# Fitting a minibinder to the surface of TerB

The surface this binder covered on TerB, a tellurite resistance protein from Paracoccaceae, combined oily and charged chemistry. Helices supplied a patch of leucine and methionine, with acidic residues on one side and an arginine-rich loop on the other. A 66-residue minibinder lay across it with two helices.

Target sequence: MSAVRGAEAVAKITTLPLHEALVIGALRARCDGAAAHGTFVDELAGLMGPATAERIEAALDGFFDLVLRHGRRPVLRHSASCACVGADEAVLAHLVSIATGGDSEDAMLMACLLVRADMAPAVVSQARLLGLELQRGTPDHPHPPAVQGRAVTLH

Starting binder sequence: LPPVDEEQLEDRLRDVAPDDVLLFLRINRRLVEKYAEEGYERPVAALRALGEQVREEAIAAGLIPN

Predicted structure:
């Protein structure tokens, strides 16, 4: 069986801004079940403190609840140990980046690709909340350049 | 816990008319073109893969022509 294009490897985890890698790590942990999710949240708390981790957990839950329950198609993910980023995973992570620091019209259009149009504003709102909480927890990590106007290097 | 298998529902491009698929593909193409022109290559690769998947599914479902 050929790989489905939603699982197509489009990046390596290590080249992503930390906040995008955390979104993907959270997605993988959520899909693996409550124990894996709990471990991921414990790791967040170790990195950025329990109060911040709780806010990020709530934002992650709100975002994924909308996208995974109301999505147009299933989101394909790689295993938690995989160094590669799938296309579906990348779009979710990029939406968070764009909603937080990029063009809000682009964020809305990108959300329309993931969910029904009537759910897109709620998805963008949750993506923005998640991105702001992640920025708060990782202040030394820049938000990715949504647009720089010049050549962009994949990290 | 989902009470229904949402993956099966989502695999059907739920309640999608042919014009809705065409709108999706138009939006996808617009974003790909914008980010490719601006040199933001990570979203371009992901958006292209998504667009190809949806086009293939829609053709298989008979919602758009080959």
């Amino acid at each position: 069986m050929s790989a489905v294009r939603g699982a197509e490897a489009v990046a390596k985890i290590t080249t992503l801004p930390l906040h995008e890698a955390l979104v993907i790590g959270a997605l993988r942990a959520r899909c693996d079940g409550a124990a894996a999710h709990g471990t991921f949240v414990d790791e967040l708390a170790g990195l950025m403190g329990p109060a911040t981790a709780e806010r990020i957990e709530a934002a992650l839950d709100g975002f994924f609840d909308l996208v995974l329950r109301h999505g147009r198609r299933p989101v394909l993910r790689h295993s938690a140990s995989c160094a590669c980023v799938g296309a579906d995973e990348a779009v979710l992570a990029h939406l968070v980046s764009i909603a937080t620091g990029g063009d809000s019209e682009d964020a809305m259009l990108m959300a329309c690709l993931l969910v029904r149009a009537d759910m897109a504003p709620a998805v963008v709102s949750q993506a923005r909340l998640l991105g702001l909480e992640l920025q708060r927890g990782t202040p030394d990590h820049p938000h990715p350049p949504a647009v720089q106007g010049r050549a962009v290097t994949l990290h | 816990l989902p009470p229904v298998d949402e993956e099966q529902l989502e695999d059907r491009l739920r309640d999608v008319a042919p014009d809705d698929v065409l709108l999706f593909l138009r939006i996808n193409r617009r974003l790909v073109e914008k980010y490719a022109e601006e040199g933001y290559e990570r979203p371009v690769a992901a958006l292209r893969a998504l667009g190809e998947q949806v086009r293939e599914e829609a053709i298989a479902a008979g919602l758009i022509p080959n």

All structures and binding effects described here were predicted by computer, and none was measured. Each variant was built from, and compared with, the best design so far.

## L47K

When L47K was introduced, the predicted verdict for binding was impairment. In the binder's second helix, L47 had rested against target M110, and with lysine there the binder could not be placed reliably. Putting a charge against an oily methionine was probably costly.

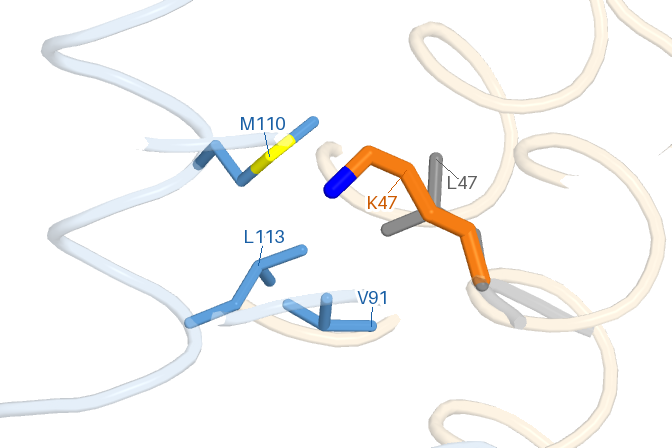
L47K laid onto the earlier design's pose, with the old side chain gray, the new one orange, and target V91, M110 and L113 blue. Here and below, any dashes link polar atoms that lie close in one sampled model; only those that persist from model to model count as bonds in the text.

## E57R

The E57R variant's predicted affinity sank below that of the starting design. Binder E57, further along the second helix, had formed a salt bridge with target R73. No dependable pose emerged for the variant, plausibly because reversing the charge turned attraction into repulsion.

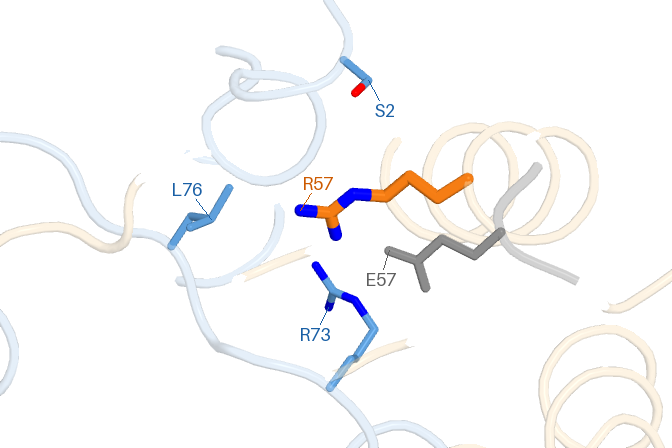
E57R with target S2, R73 and L76.

## K34R

The complex bearing K34R was predicted to be looser than the starting one. From the binder's first helix, K34 had made salt bridges to target D103 and D106. Arginine kept the charge, yet the docking became uncertain, suggesting that its broader tip suited this acidic site less well.

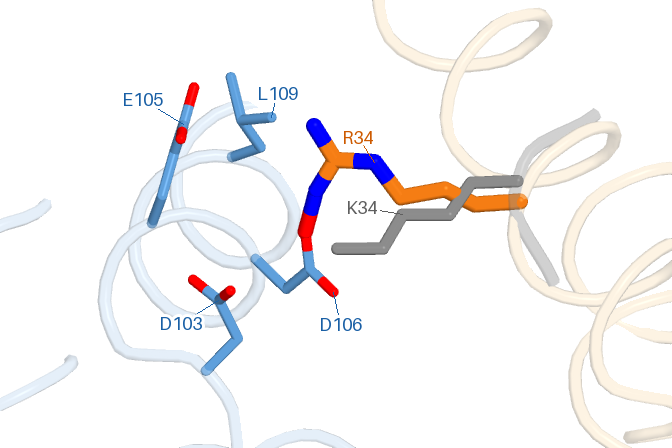
K34R with target D103, E105, D106 and L109.

## E6Q, L13F, E38F and L50K

Carrying E6Q, L13F, E38F and L50K, the binder was impaired in predicted binding. Its E6 had lacked a steady partner, L13 had grazed target R72, and E38 had leaned on target V147. Binder L50 had lightly touched target R73, D88 and L113, mixed surroundings for a lysine. With no trustworthy new pose, the contacts could not single out a cause.

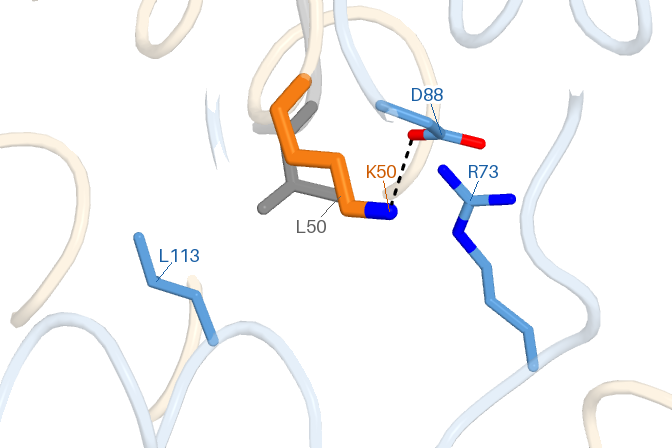
L50K with target R73, D88 and L113.

## L31E, E38A, L50M and E57K

The binder next received L31E, E38A, L50M and E57K, and the computed outcome for binding was a decline, with no settled pose. In the first helix, L31 had sat against target D106, L109 and M110, so glutamate would bring a negative charge to an acid and two oily residues. E57K again reversed the charge facing target R73. Either could have hurt, though neither was isolated.

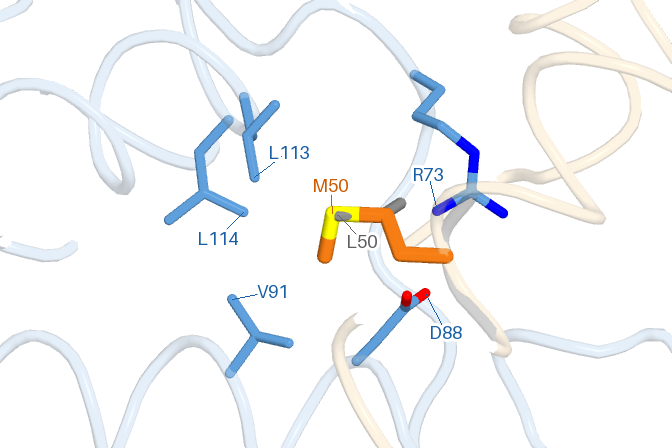
L50M laid onto the earlier design's pose, with target R73, D88, V91, L113 and L114.

## L9K

Put simply, L9K was predicted to make the binder stick far more tightly. L9, in the binder's opening loop, had made no lasting target contact, and lysine only brushed target L76. Meanwhile, binder Y35 lost its packing with target I98, and binder E56 its salt bridge with target R5. These contacts did not explain so large a gain. L9K was carried forward.

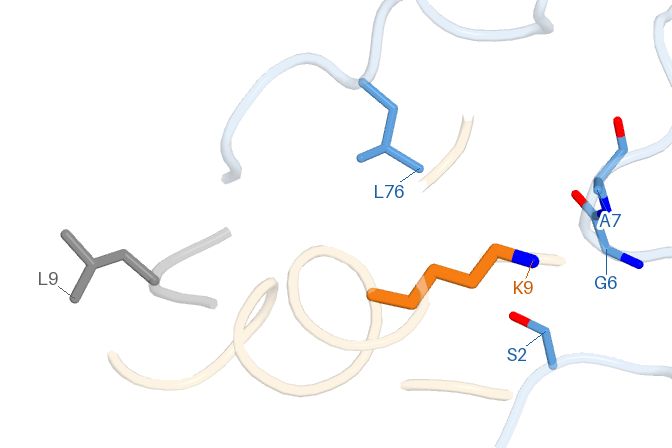
L9K with target S2, G6, A7 and L76, the old binder laid onto the new pose.

## R12K

With R12K introduced, the predicted verdict was severe impairment relative to the L9K design. Binder loop residue R12 had packed against target R73, P74 and L76, hydrogen-bonded to the P74 backbone and formed a salt bridge with target D88, despite the like charge of R73. Lysine merely skimmed R73, and the binder shifted. Arginine's flat tip, able to donate hydrogen bonds in several directions, probably held this network together.

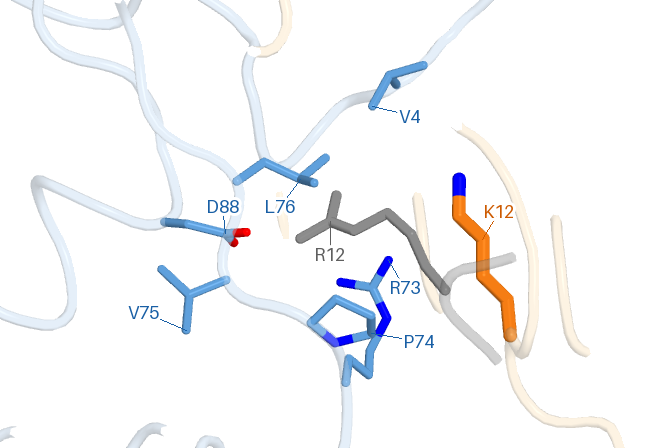
R12K with target R73, P74, L76 and D88.

## Q8F, D20R, F24L and Y35E

With Q8F, D20R, F24L and Y35E, predicted affinity fell far below that of the best design so far, and no credible pose remained. Binder Q8 had only grazed target L76, but D20 had formed a salt bridge with target R72, F24 had met target L113, and Y35 had hydrogen-bonded to target D106. D20R and Y35E would each set like charges together, a possible source of the loss.

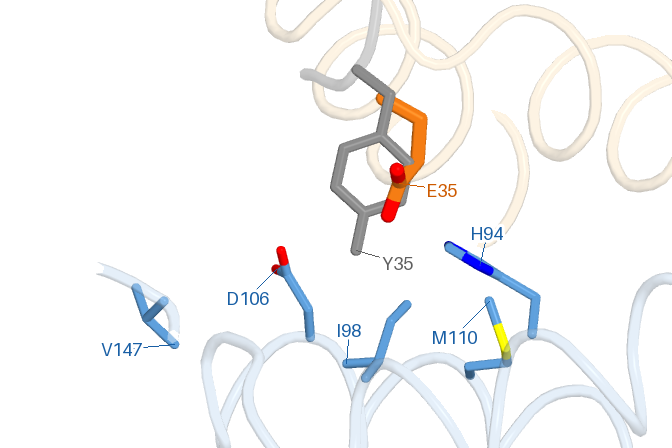
Y35E with target H94, I98, D106, M110 and V147.

## A17P

The modelled complex with A17P was tighter than with the best design so far. Just before the binder's first helix, alanine had had no consistent partner, whereas proline packed against target R72. Binder V4 also gained contact with target R77, and binder V16 with target R73. Proline restricts the backbone and may have steadied the loop against the target. A17P was kept alongside L9K.

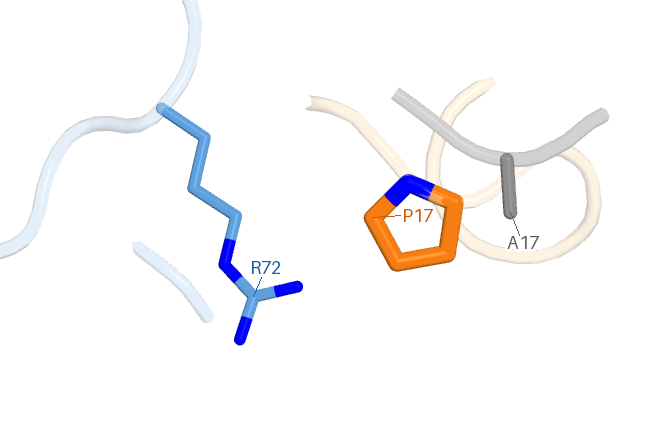
A17P with target R72.

## P2H, D15S, N28R and A46P

Carrying P2H, D15S, N28R and A46P, the binder was greatly impaired in predicted binding. Its H2 reached target H78, R28 met target L113, and P46 lay against target V10, A87 and A90. However, the pose moved, and binder R12 lost its hydrogen bond to target P74 and its packing on L76. Proline may have strained the second helix, though its effect was not separated from the others.

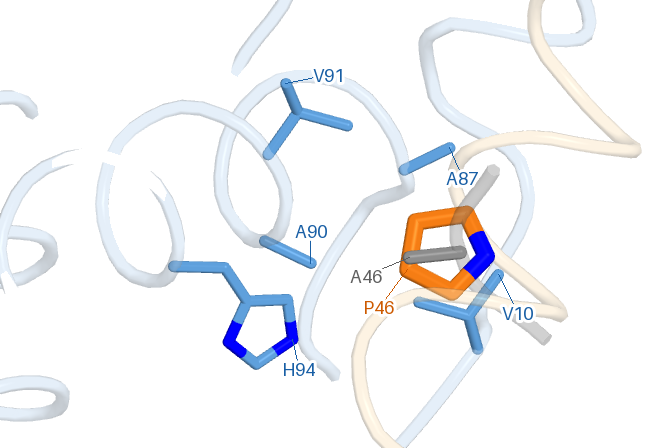
A46P with target V10, A87, A90, V91 and H94.

## L25F, I27V, A49E and Q53L

Another variant combined L25F, I27V, A49E and Q53L, and the expected outcome for binding was a decline. Binder F25 found no steady partner, V27 and L53 kept their predecessors' contacts, and E49 packed against target E8, V10 and A87. The binder shifted, and its V4, V16 and P17 lost contacts with target L76, R73 and R72, respectively. Those loop losses may have outweighed the new packing.

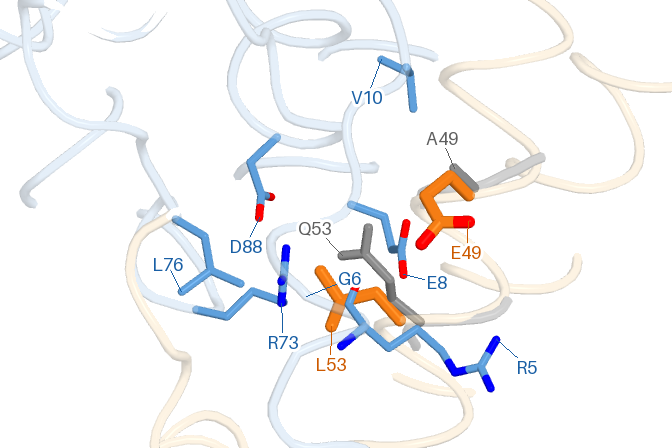
Q53L and A49E with target G6, E8, V10, R73, L76 and D88.

## E6M, R12E, L31V and E56A

In short, E6M, R12E, L31V and E56A made the binder stick far less tightly in the prediction. Binder E12 kept only target L76 from arginine's network, and its charge could not pair with target D88. The smaller V31 retained target L109 but lost D106 and M110, and the pose changed. Weakening both sites probably mattered more than replacing binder E6 and E56, which had scarcely touched the target.

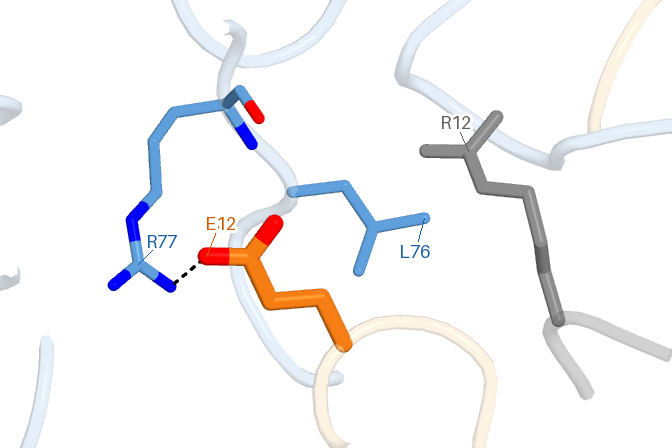
R12E with target L76 and R77, the old binder laid onto the new pose.

## L31I

When L31I was introduced alone, the computed verdict was a large impairment. Binder L31 had fitted against target D106, L109 and M110, but the variant had no reliable placement. Isoleucine is as large and oily as leucine but branches closer to the backbone, as valine does, so this site appeared sensitive to shape.

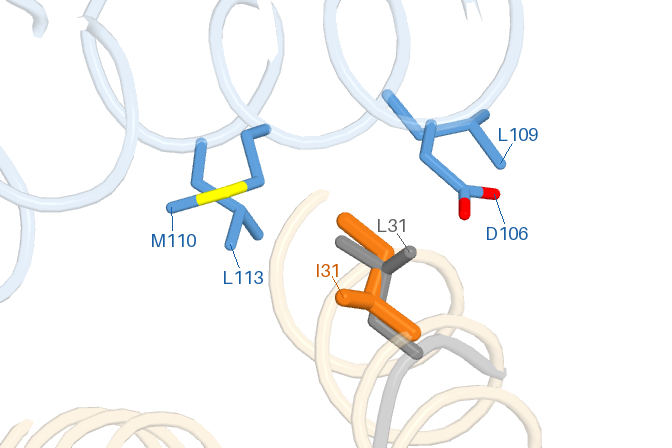
L31I with target D106, L109, M110 and L113.

## P18A, L22R, A45R and Q53R

The predicted affinity of the P18A, L22R, A45R and Q53R variant dropped far below that of the best design so far. Binder positions 18 and 22 stayed out of steady contact, while R45 met target V10. Binder R53 gained a salt bridge to target D88 but sat near the positive R73, and binder R12 lost its packing on R73 and its hydrogen bond to target P74. The two binder arginines may have competed for one site.

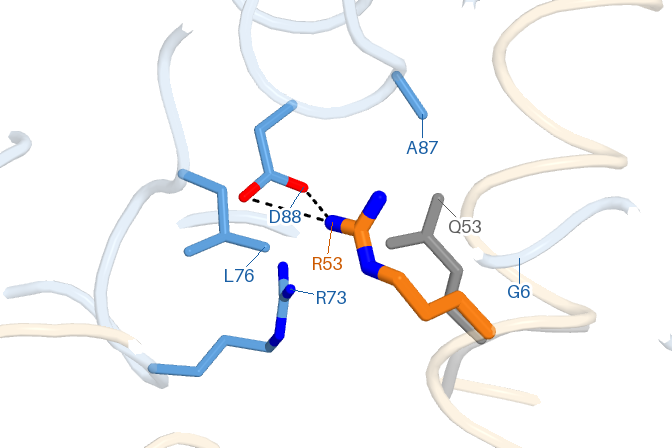
Q53R with target G6, R73, L76, A87 and D88.

## F24Y

The complex bearing F24Y was predicted to be much looser than with the best design so far. In the binder's first helix, tyrosine kept phenylalanine's contact with target L113 and added target R72. Yet the binder moved, and its R12, L13 and V16 lost packing on target L76, R73 and R72, respectively. Accommodating the added hydroxyl seemingly disturbed the neighbouring loop.

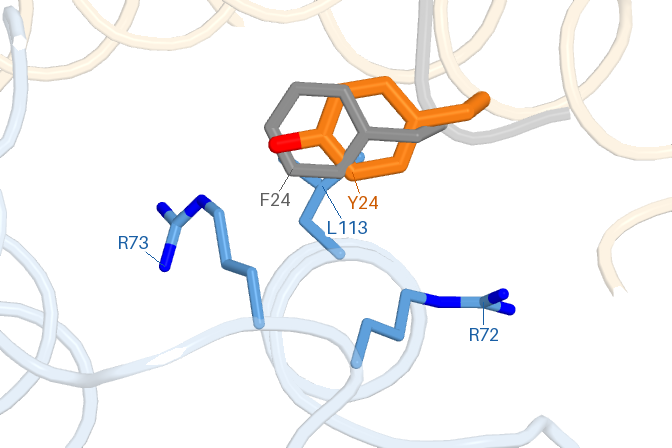
F24Y with target R72, R73 and L113.

## L25F, R29E, A46I and L63K

Carrying L25F, R29E, A46I and L63K, the binder was improved in predicted binding. Its A46 had only skimmed the target, whereas I46 packed against target A90, V91 and H94. The other mutated positions made no steady contact. Binder L1 gained a backbone hydrogen bond with target L68 and packing on R72 and P74, although binder V4 lost packing on target R77. Filling space at position 46 was a plausible contributor, but the gain belonged to the whole set, and all four were kept.

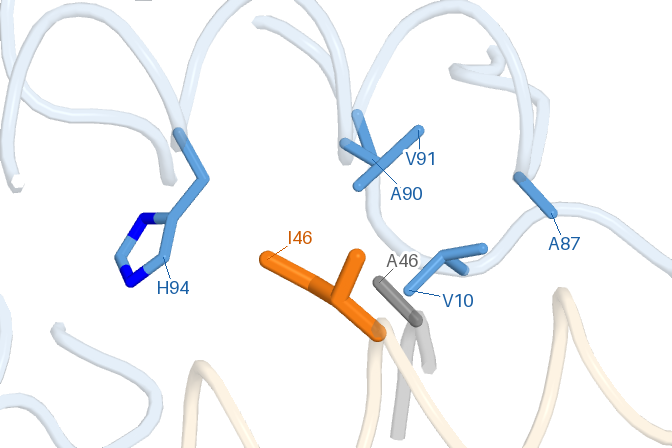
A46I with target V10, A87, A90, V91 and H94.

## K9R, L13R, Y40W and I46F

That design then received K9R, L13R, Y40W and I46F, and the predicted outcome was a decline. The new arginines lost the contacts that binder K9 and L13 had made with target L76 and R73. Binder W40 traded target V147 and Q148 for A146, while F46 reached target V10 and A11 but gave up V91. Binder L1 also lost its new contacts. A loosened opening loop may have contributed, and the variant was not kept.

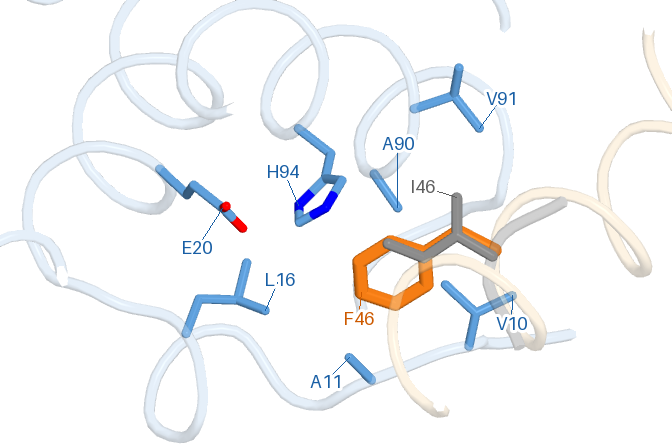
I46F with target V10, A11, A90, V91 and H94.

## The best design: L9K, A17P, L25F, R29E, A46I and L63K

The best design overall carried these six mutations. It was predicted to bind far better than the start, and its interface was modelled with confidence.

Final binder sequence: LPPVDEEQKEDRLRDVPPDDVLLFFRINERLVEKYAEEGYERPVAILRALGEQVREEAIAAGKIPN

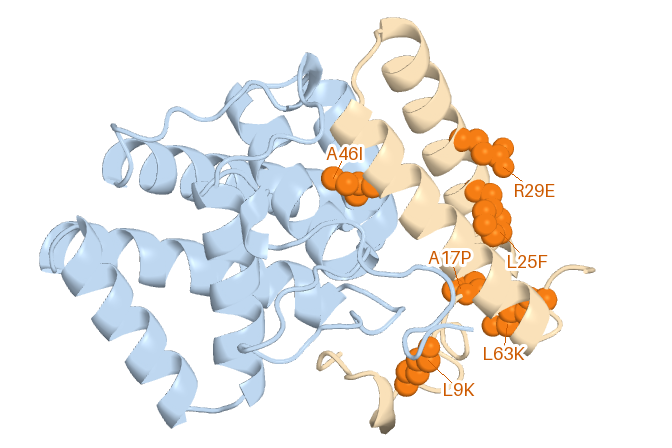
The whole final complex, with the target pale blue, the binder pale orange, and side chains that differ from the start as orange spheres.

## What TerB wants from a binder

The predictions favored a binder loop lying closely along the target's R72 to R77 stretch. Arginine at binder position 12 linked that stretch to target D88, and lysine was no substitute. Lysine at 9 and proline at 17 each helped as single mutations, while binder L1 and V4 supplied backbone hydrogen bonds in the final model. Acidic side chains at binder 20 and 57 paired with target R72 and R73.

Over the target's L109, M110 and L113, the favored binder side chains were oily: phenylalanine at 24, isoleucine at 27, and leucine at 31 and 47. At the acidic edge, binder K34 paired with target D103 and D106, and binder Y35 hydrogen-bonded to D106. Isoleucine at 46 appeared to suit target A90, V91 and H94, though it was never tested alone.

The predictions argued against putting charge into the oily patch or reversing salt bridges and, less directly, against proline within the second helix or another arginine beside target D88. Even mild-looking swaps such as K34R, L31I and F24Y lowered predicted binding. Several variants gained a local contact while losing others along the binder's loop and fared worse, so the predictions favored added packing that left the loop's hold on the target largely intact.